Interviewer: The target is a ComF family protein from Clostridium botulinum, possibly just one domain of it. Its sequence is: ISLVSSVYYSGNVKELILKLKYKSEFISGKAFINYMMDTIDIHHIKFDIITYVPSSKKALKERGYNQGEYLAKLVAEKTNKKVVKVLEKSKKTKDQIGLTKNQRWENLKNSFKCVDINKIQGKNILLVDDVLTTGATTFYCSKEMILNGAKDVSILTVAKSTL

The starting design is a 76-residue minibinder: MIRELVRRMVRILRRRGGDREELRRLFRRLREQGLSNAEIMRQLFKLIDSDKNPSEKEYFNKMQRMAEFFMSEARQ

Predicted starting complex, target first:
Amino acid sequence: ISLVSSVYYSGNVKELILKLKYKSEFISGKAFINYMMDTIDIHHIKFDIITYVPSSKKALKERGYNQGEYLAKLVAEKTNKKVVKVLEKSKKTKDQIGLTKNQRWENLKNSFKCVDINKIQGKNILLVDDVLTTGATTFYCSKEMILNGAKDVSILTVAKSTL
Amino acid sequence: MIRELVRRMVRILRRRGGDREELRRLFRRLREQGLSNAEIMRQLFKLIDSDKNPSEKEYFNKMQRMAEFFMSEARQ
């Protein structure tokens, strides 16, 4: 498993991520794709398919799209790789607002399941998300894919938060 | 042999402040046996998940420590 972030979550980066999440301003995505591609090149990340952290039903209703999926599609255009949906979020998760770091790890147990397992078997997978915080979400996503036959998982986020 | 190395890694992950250098040595030995990072992680996940009566705190501490170890090692 490789975990890399392109930038720190600070001032202008934070504003651009919020615009992507809540205002669907796809110009922000174009600013991020160059950083993400540089990160892939610098770290020599190799992958066969691209997937993304699934959104909750609440987040999809509020924003109308999955920003991780959008970012994954931008990487796919630059690398000529396919984006495949291979994870979905369970109904068992609670909102993470107000949770401690330990509570976030507890809340996310069994929160993800693989769909379309045949597409991940033996594959090197690039898992895309926008911001890395504790790493719990991406780690549990990786666990699910590895247990279902992924060859390796690399995690790419746009930004890393020190929160 | 692989089972024993994996069991030793899980024992270290159980301990608060567990020996990170010993984890690294065991990880290298498993890789020398031909296992990929993902295969090593799969073996660890299977062993941790096979515990029928874990305390929830102990389980999540192992997951957090495992994540910290592999994410740190993967950057090298």
């Amino acid at each position: 498993i490789s975990l890399v972030s392109s930038v720190y979550y600070s001032g202008n980066v934070k504003e651009l991520i919020l615009k992507l999440k809540y205002k669907s301003e796809f110009i922000s995505g174009k600013a991020f794709i160059n950083y993400m591609m540089d990160t892939i090149d610098i770290h020599h990340i190799k992958f066969d398919i691209i997937t993304y952290v699934p959104s909750s039903k609440k987040a999809l209703k509020e924003r109308g799209y999955n920003q991780g999926e959008y970012l994954a599609k931008l990487v796919a255009e630059k690398t000529n790789k396919k984006v495949v949906k291979v994870l979905e979020k369970s109904k068992k998760t609670k909102d993470q607002i107000g949770l401690t770091k330990n509570q976030r790890w507890e809340n996310l147990k069994n929160s993800f399941k693989c769909v379309d397992i045949n597409k991940i078997q033996g594959k090197n997978i690039l898992l895309v998300d926008d911001v890395l915080t504790t790493g719990a979400t991406t780690f549990y996503c990786s666990k699910e894919m590895i247990l279902n036959g992924a060859k390796d998982v690399s995690i790419l986020t746009v930004a890393k938060s020190t929160l | 042999m692989i089972r024993e190395l994996v069991r030793r890694m899980v024992r270290i992950l159980r301990r608060r402040g567990g020996d990170r250098e010993e984890l690294r040595r065991l990880f290298r030995r498993l890789r020398e046996q031909g296992l990929s990072n993902a295969e090593i992680m799969r073996q660890l996940f299977k062993l941790i998940d096979s515990d029928k009566n874990p305390s929830e705190k102990e389980y999540f501490n192992k997951m957090q420590r495992m994540a910290e170890f592999f994410m740190s090692e993967a950057r090298q």

How does it sit on the target?

Designer: Every structure and outcome here is computed, with nothing measured at the bench. The binder presents its third and fourth helices. On helix 3, M41 and F45 cover a hydrophobic patch formed by the target's I1, F139, I146 and L147. The binder's R42 hydrogen-bonds to the target's backbone, and its D49 makes a salt bridge with the target's K143. Helix 4 lies across the target's W105, F139 and Y140, using F60, M63, Q64, M66 and A67.

Interviewer: Call the best design so far the template, and compare each mutant with it. Mutations are always in the binder. What does F45L do?

Designer: It is predicted to be deleterious. In the template, the F45 ring rests against the target's F139, K143 and L147, while the leucine mutant has no reliable docked position. Leucine is still hydrophobic, so the site probably needs the size or flat face of the ring as well.

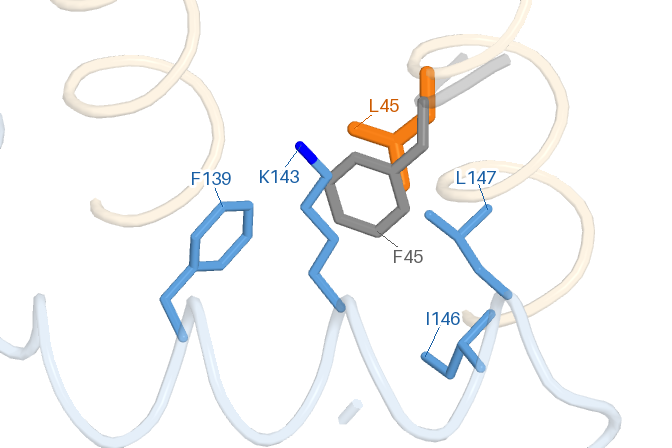
F45L beside the target's F139, K143, I146 and L147, with the old side chain in gray, the new one in orange and target residues in blue. Throughout, dashed lines are the polar contacts of just the one model drawn; the text counts only contacts that most of the models share.

Interviewer: And K46N, one position along?

Designer: That comes out neutral in the predictions, so the template stays. Lysine only grazes the target's L147, and asparagine does the same. A residue so far to the edge seems to have little to lose.

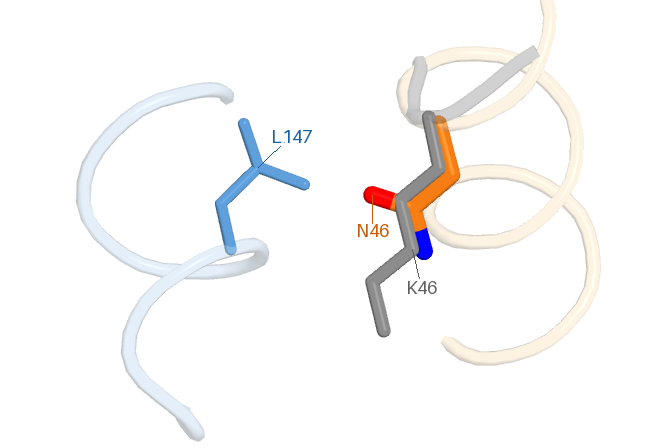
K46N and the target's L147.

Interviewer: What about M41N together with R75H?

Designer: The pair is predicted to be deleterious. M41 nestles against the target's I1, F139 and I146, but the shorter, polar asparagine keeps only I1. In the binder's tail, histidine removes a positive charge near the target's K160 and makes no lasting contact. The binder's F45 now reaches I1, and its Q64 reaches the target's K101. Lost hydrophobic packing at 41 is a plausible cause, though the mutations aren't separated.

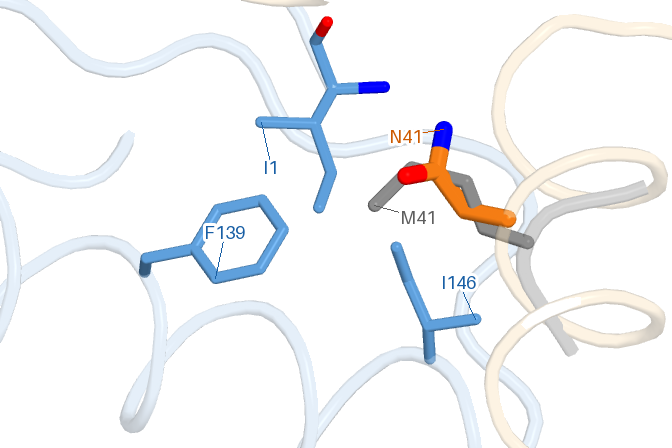
M41N with the target's I1, F139 and I146.

Interviewer: How does R42M with D49Q fare?

Designer: It is predicted to be strongly deleterious. R42 lies on the target's I146 and hydrogen-bonds to the backbone of I146 and A150, which a methionine side chain cannot do. D49 pairs with the target's K143, and glutamine lacks the charge for that. With both polar anchors changed, the mutant finds no convincing placement.

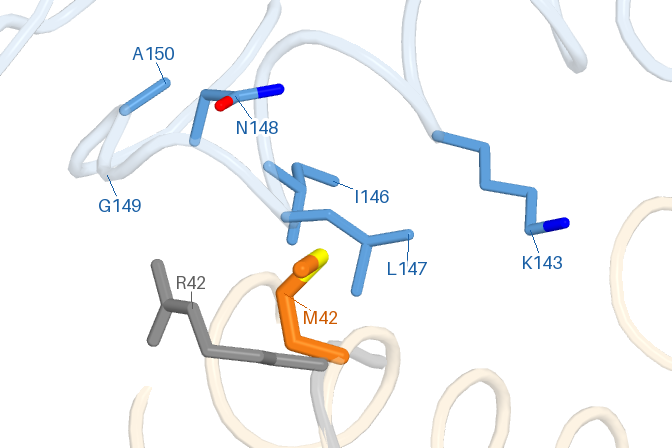
R42M laid onto the template's pose, near the target's K143, I146, L147 and A150.

Interviewer: Take A38D, near the start of helix 3.

Designer: The prediction is strongly deleterious, and the binding arrangement becomes uncertain. A38 lightly brushes the target's I146, A150, K151 and D152. Aspartate would bring more bulk and a negative charge close to D152, so repulsion or crowding is a reasonable inference. Even a residue that hardly makes contact can be restricted by its surroundings.

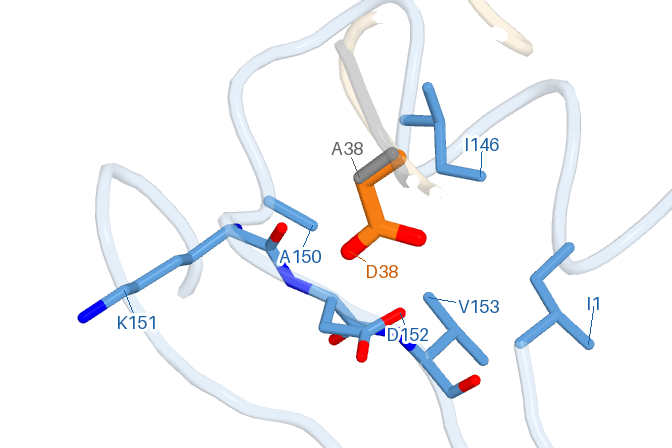
A38D laid onto the template's pose, with the target's I146, A150, K151 and D152.

Interviewer: On helix 4, what happens with M63I and M66Q?

Designer: Together they are predicted to be strongly deleterious, leaving no dependable model of the complex. M63 fits against the target's W105 and Y140, and M66 against its F139. Methionine is flexible and molds well to aromatic rings. Isoleucine is shorter and branches near the backbone, while glutamine is polar, so either could spoil the fit.

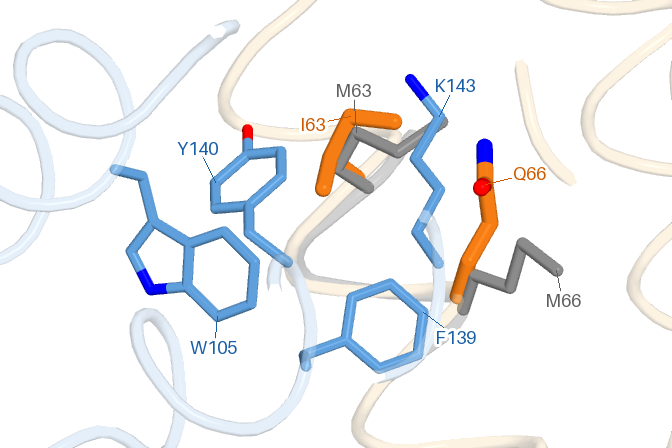
M63I and M66Q laid onto the template's pose, facing the target's W105, F139, Y140 and K143.

Interviewer: And A38S combined with Q64I?

Designer: Predicted to be neutral, so neither is kept. Serine sits against the target's D152 and hydrogen-bonds to it, which suits that neighbor better than another acid would. Isoleucine rests on the target's W105 as glutamine does. Meanwhile, the binder's M41 loses the target's I146, and its M71 loses F139. The gains and losses may cancel.

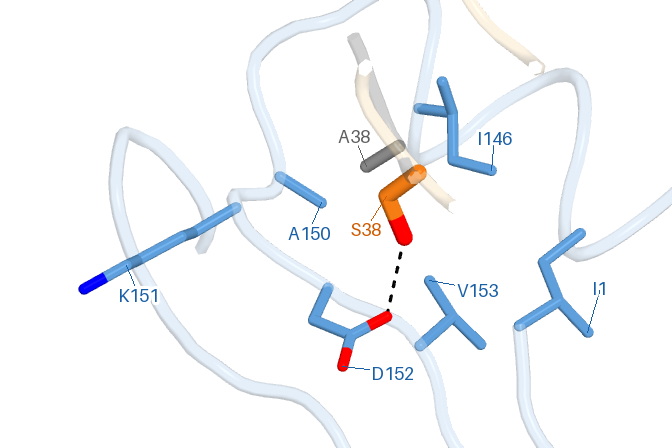
A38S among the target's I146, A150, K151 and D152.

Interviewer: What is the result for R42Q with F45R?

Designer: A strongly deleterious effect is predicted, with no trustworthy docking. Glutamine is uncharged and may be too short to make R42's bonds to the target's backbone. Arginine at 45 replaces the ring on the target's F139 and L147 with a positive charge, right beside its K143. Both look unfavorable, but this mutant can't apportion the blame.

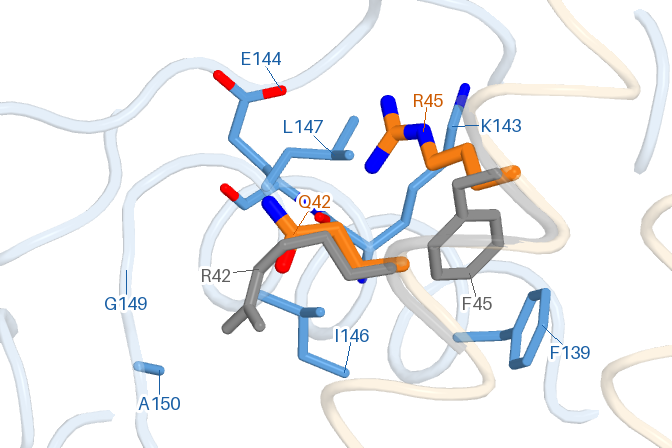
F45R and R42Q laid onto the template's pose, near the target's F139, K143, I146, L147 and A150.

Interviewer: What about R42M on its own?

Designer: Alone, it is predicted to be deleterious, though less so than with D49Q. Again the binder has no secure placement. Methionine could in principle cover the target's I146, so the missing backbone hydrogen bonds are the likely problem. The larger drop for the pair suggests that D49's salt bridge contributes too.

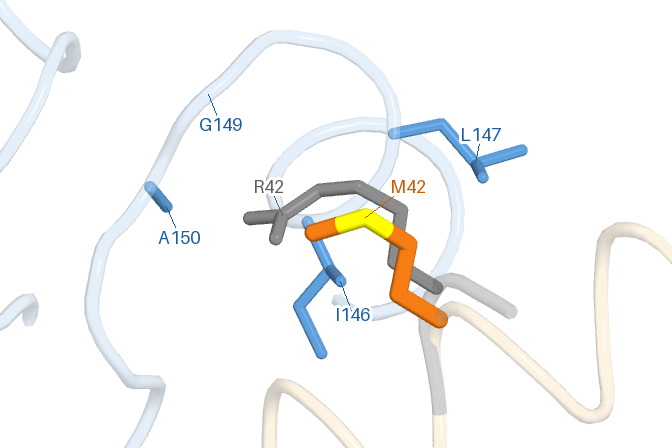
R42M with the target's I146, L147, G149 and A150.

Interviewer: How about Q64L?

Designer: It is predicted to be deleterious. Leucine keeps glutamine's contact with the target's W105 and adds K101. Elsewhere, the binder's A38, M63 and M71 gain contacts with the target's D152, K143 and G135, respectively. None of that explains the decline, and isoleucine at 64 is tolerated alongside A38S, so I can't simply blame hydrophobicity.

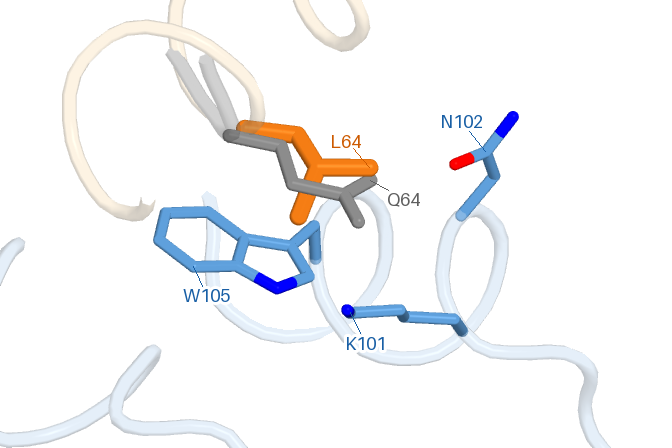
Q64L beside the target's K101, N102 and W105.

Interviewer: And its neighbor, M63Q?

Designer: That one is predicted to be strongly deleterious, and the complex is no longer well defined. Glutamine is about as long as methionine, but it would push a polar amide against the target's W105 and Y140. Along with the isoleucine double mutant, this suggests a need for a side chain that is both nonpolar and flexible.

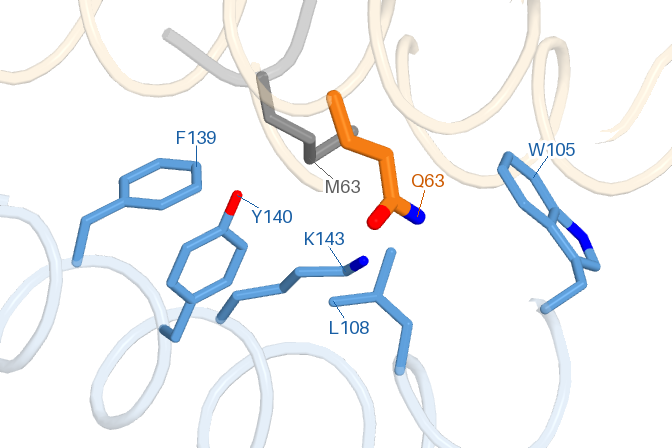
M63Q laid onto the template's pose, with the target's W105, F139 and Y140.

Interviewer: What do K46R and A67S do together?

Designer: They are predicted to be beneficial, and this mutant becomes the template. Arginine skims the target's L147 just as lysine does. Serine is small enough to keep alanine's place against the target's W105 and F139. Since the contacts are essentially unchanged, they don't account for the gain, and I can't credit either mutation alone.

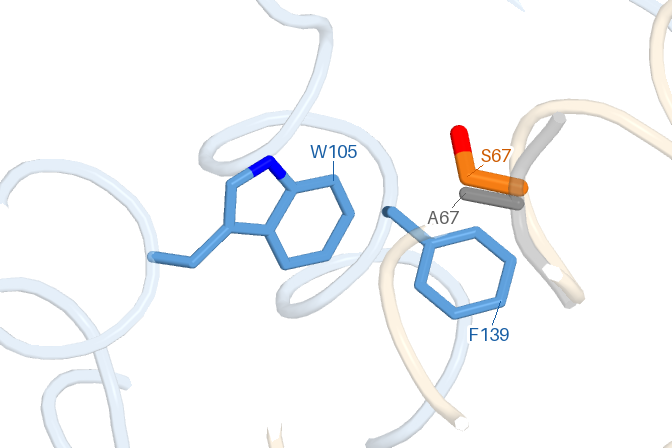
A67S against the target's W105 and F139.

Interviewer: On that template, what does R42K do?

Designer: Lysine is predicted to be deleterious, despite preserving the charge. It still lies on the target's I146, but the backbone hydrogen bonds to I146 and A150 disappear. The binder's M63 also loses the target's Y140, while its A38 gains D152. As with methionine and glutamine, what seems to be missing is arginine's long reach and its broad group of hydrogen-bond donors.

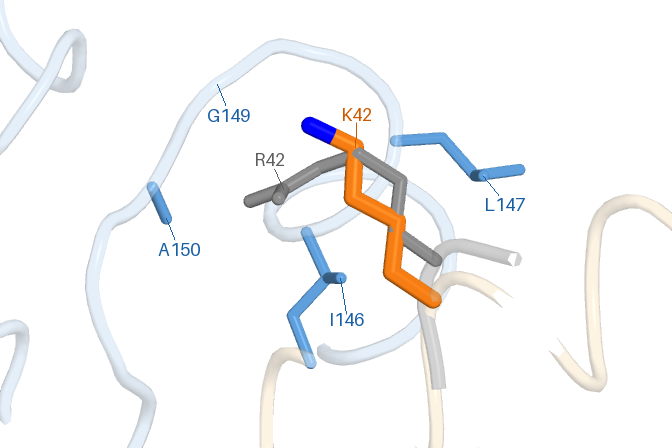
R42K near the target's I146, L147, G149 and A150.

Interviewer: What about F60G, in helix 4?

Designer: The predicted effect is beneficial, so G60 joins R46 and S67 in the template. F60 presses against the target's W105, E106 and K109, whereas glycine makes only glancing contact with W105, E106 and Y140. The binder's Y59 now settles onto Y140. Glycine usually destabilizes a helix, but perhaps the ring is an awkward fit beside those charged residues, and removing it lets the helix seat better.

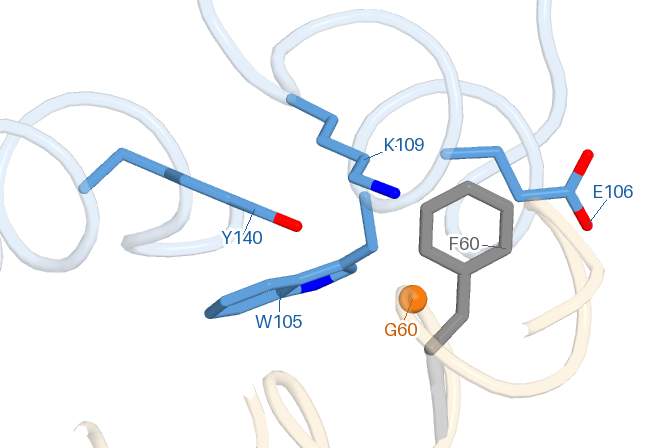
F60G with the target's W105, E106, K109 and Y140.

Interviewer: And E56D with Q64R?

Designer: This mutant is predicted to be beneficial, and both mutations carry forward. E56 only just reaches the target's E106, another acid, while the shorter aspartate forms a salt bridge with the target's K109. Arginine at 64 stays on the target's W105 and adds a hydrogen bond to N102, which leucine and isoleucine can't offer. The binder's M71 also picks up the target's I1. Either new polar link could help, as the mutations arrive together.

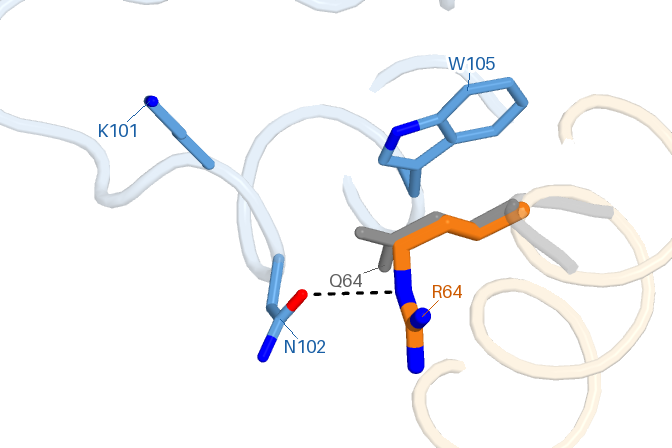
Q64R beside the target's K101, N102 and W105.

Interviewer: What does A74S change?

Designer: It is predicted to be neutral, and the template keeps alanine. A74 touches the target's S2 in the starting design but has no consistent partner by now, and serine merely brushes the target's I1. This end of the helix appears to tolerate a small swap.

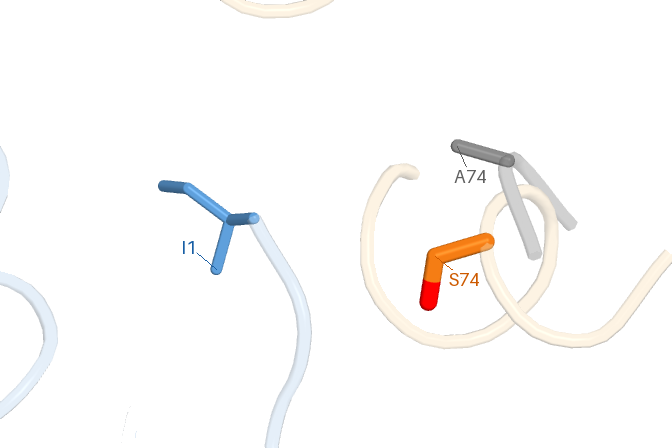
A74S and the target's I1.

Interviewer: And S67A with M71Q?

Designer: Neutral is the prediction here too, so neither is adopted. Alanine contacts the target's W105 and F139 just as serine does. M71 lies against the target's I1, L3 and F139, and glutamine retains only L3. That suggests 71 is more forgiving than 63 and that 67 needn't be serine, although opposing effects could be hidden in the pair.

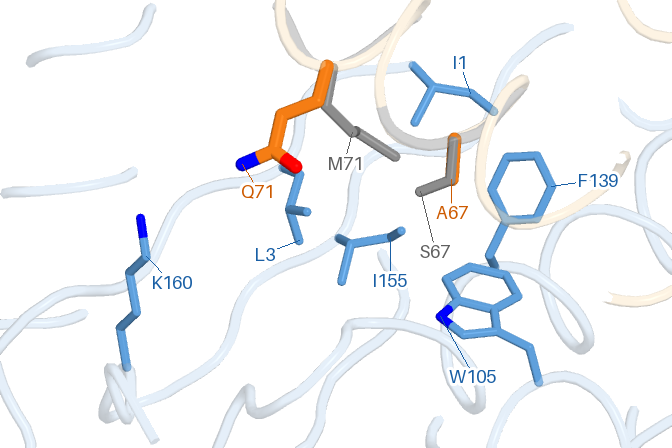
M71Q and S67A with the target's I1, L3, W105 and F139.

Interviewer: Which design is best overall?

Designer: The one carrying K46R, E56D, F60G, Q64R and A67S. It is predicted to bind far better than the start, with a confidently modelled interface. In it, the binder's K57 also rests on the target's E106, and its R75 hydrogen-bonds to the backbone of the target's L3. Its sequence is: MIRELVRRMVRILRRRGGDREELRRLFRRLREQGLSNAEIMRQLFRLIDSDKNPSDKEYGNKMRRMSEFFMSEARQ

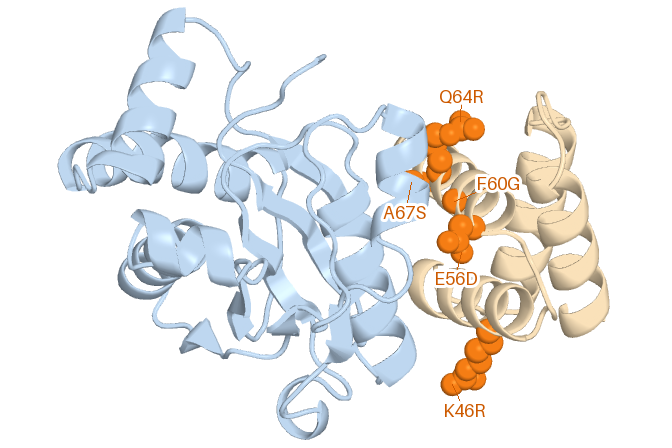
The whole final complex, with the target in pale blue, the binder in pale orange and side chains that differ from the start as orange spheres.

Interviewer: So what does this target want from a binder?

Designer: The predictions favor a hydrophobic center with well-placed polar anchors. That means an aromatic ring at binder position 45 against the target's F139 and L147, and methionine at 63 against its W105 and Y140. Methionines at 41 and 66 probably help, though they change only in double mutants. Around that center, they favor arginine at 42 for the target's backbone and aspartate at 49 for its K143. Aspartate at 56 and arginine at 64 are favored as a pair, reaching the target's K109 and N102.

Small residues suit binder positions 38, 60 and 67, while 46, 71 and 74 seem more permissive. The predictions argue against an acid facing the target's D152, a polar side chain at 63, leucine at 45 or 64, and replacing R42, even with lysine.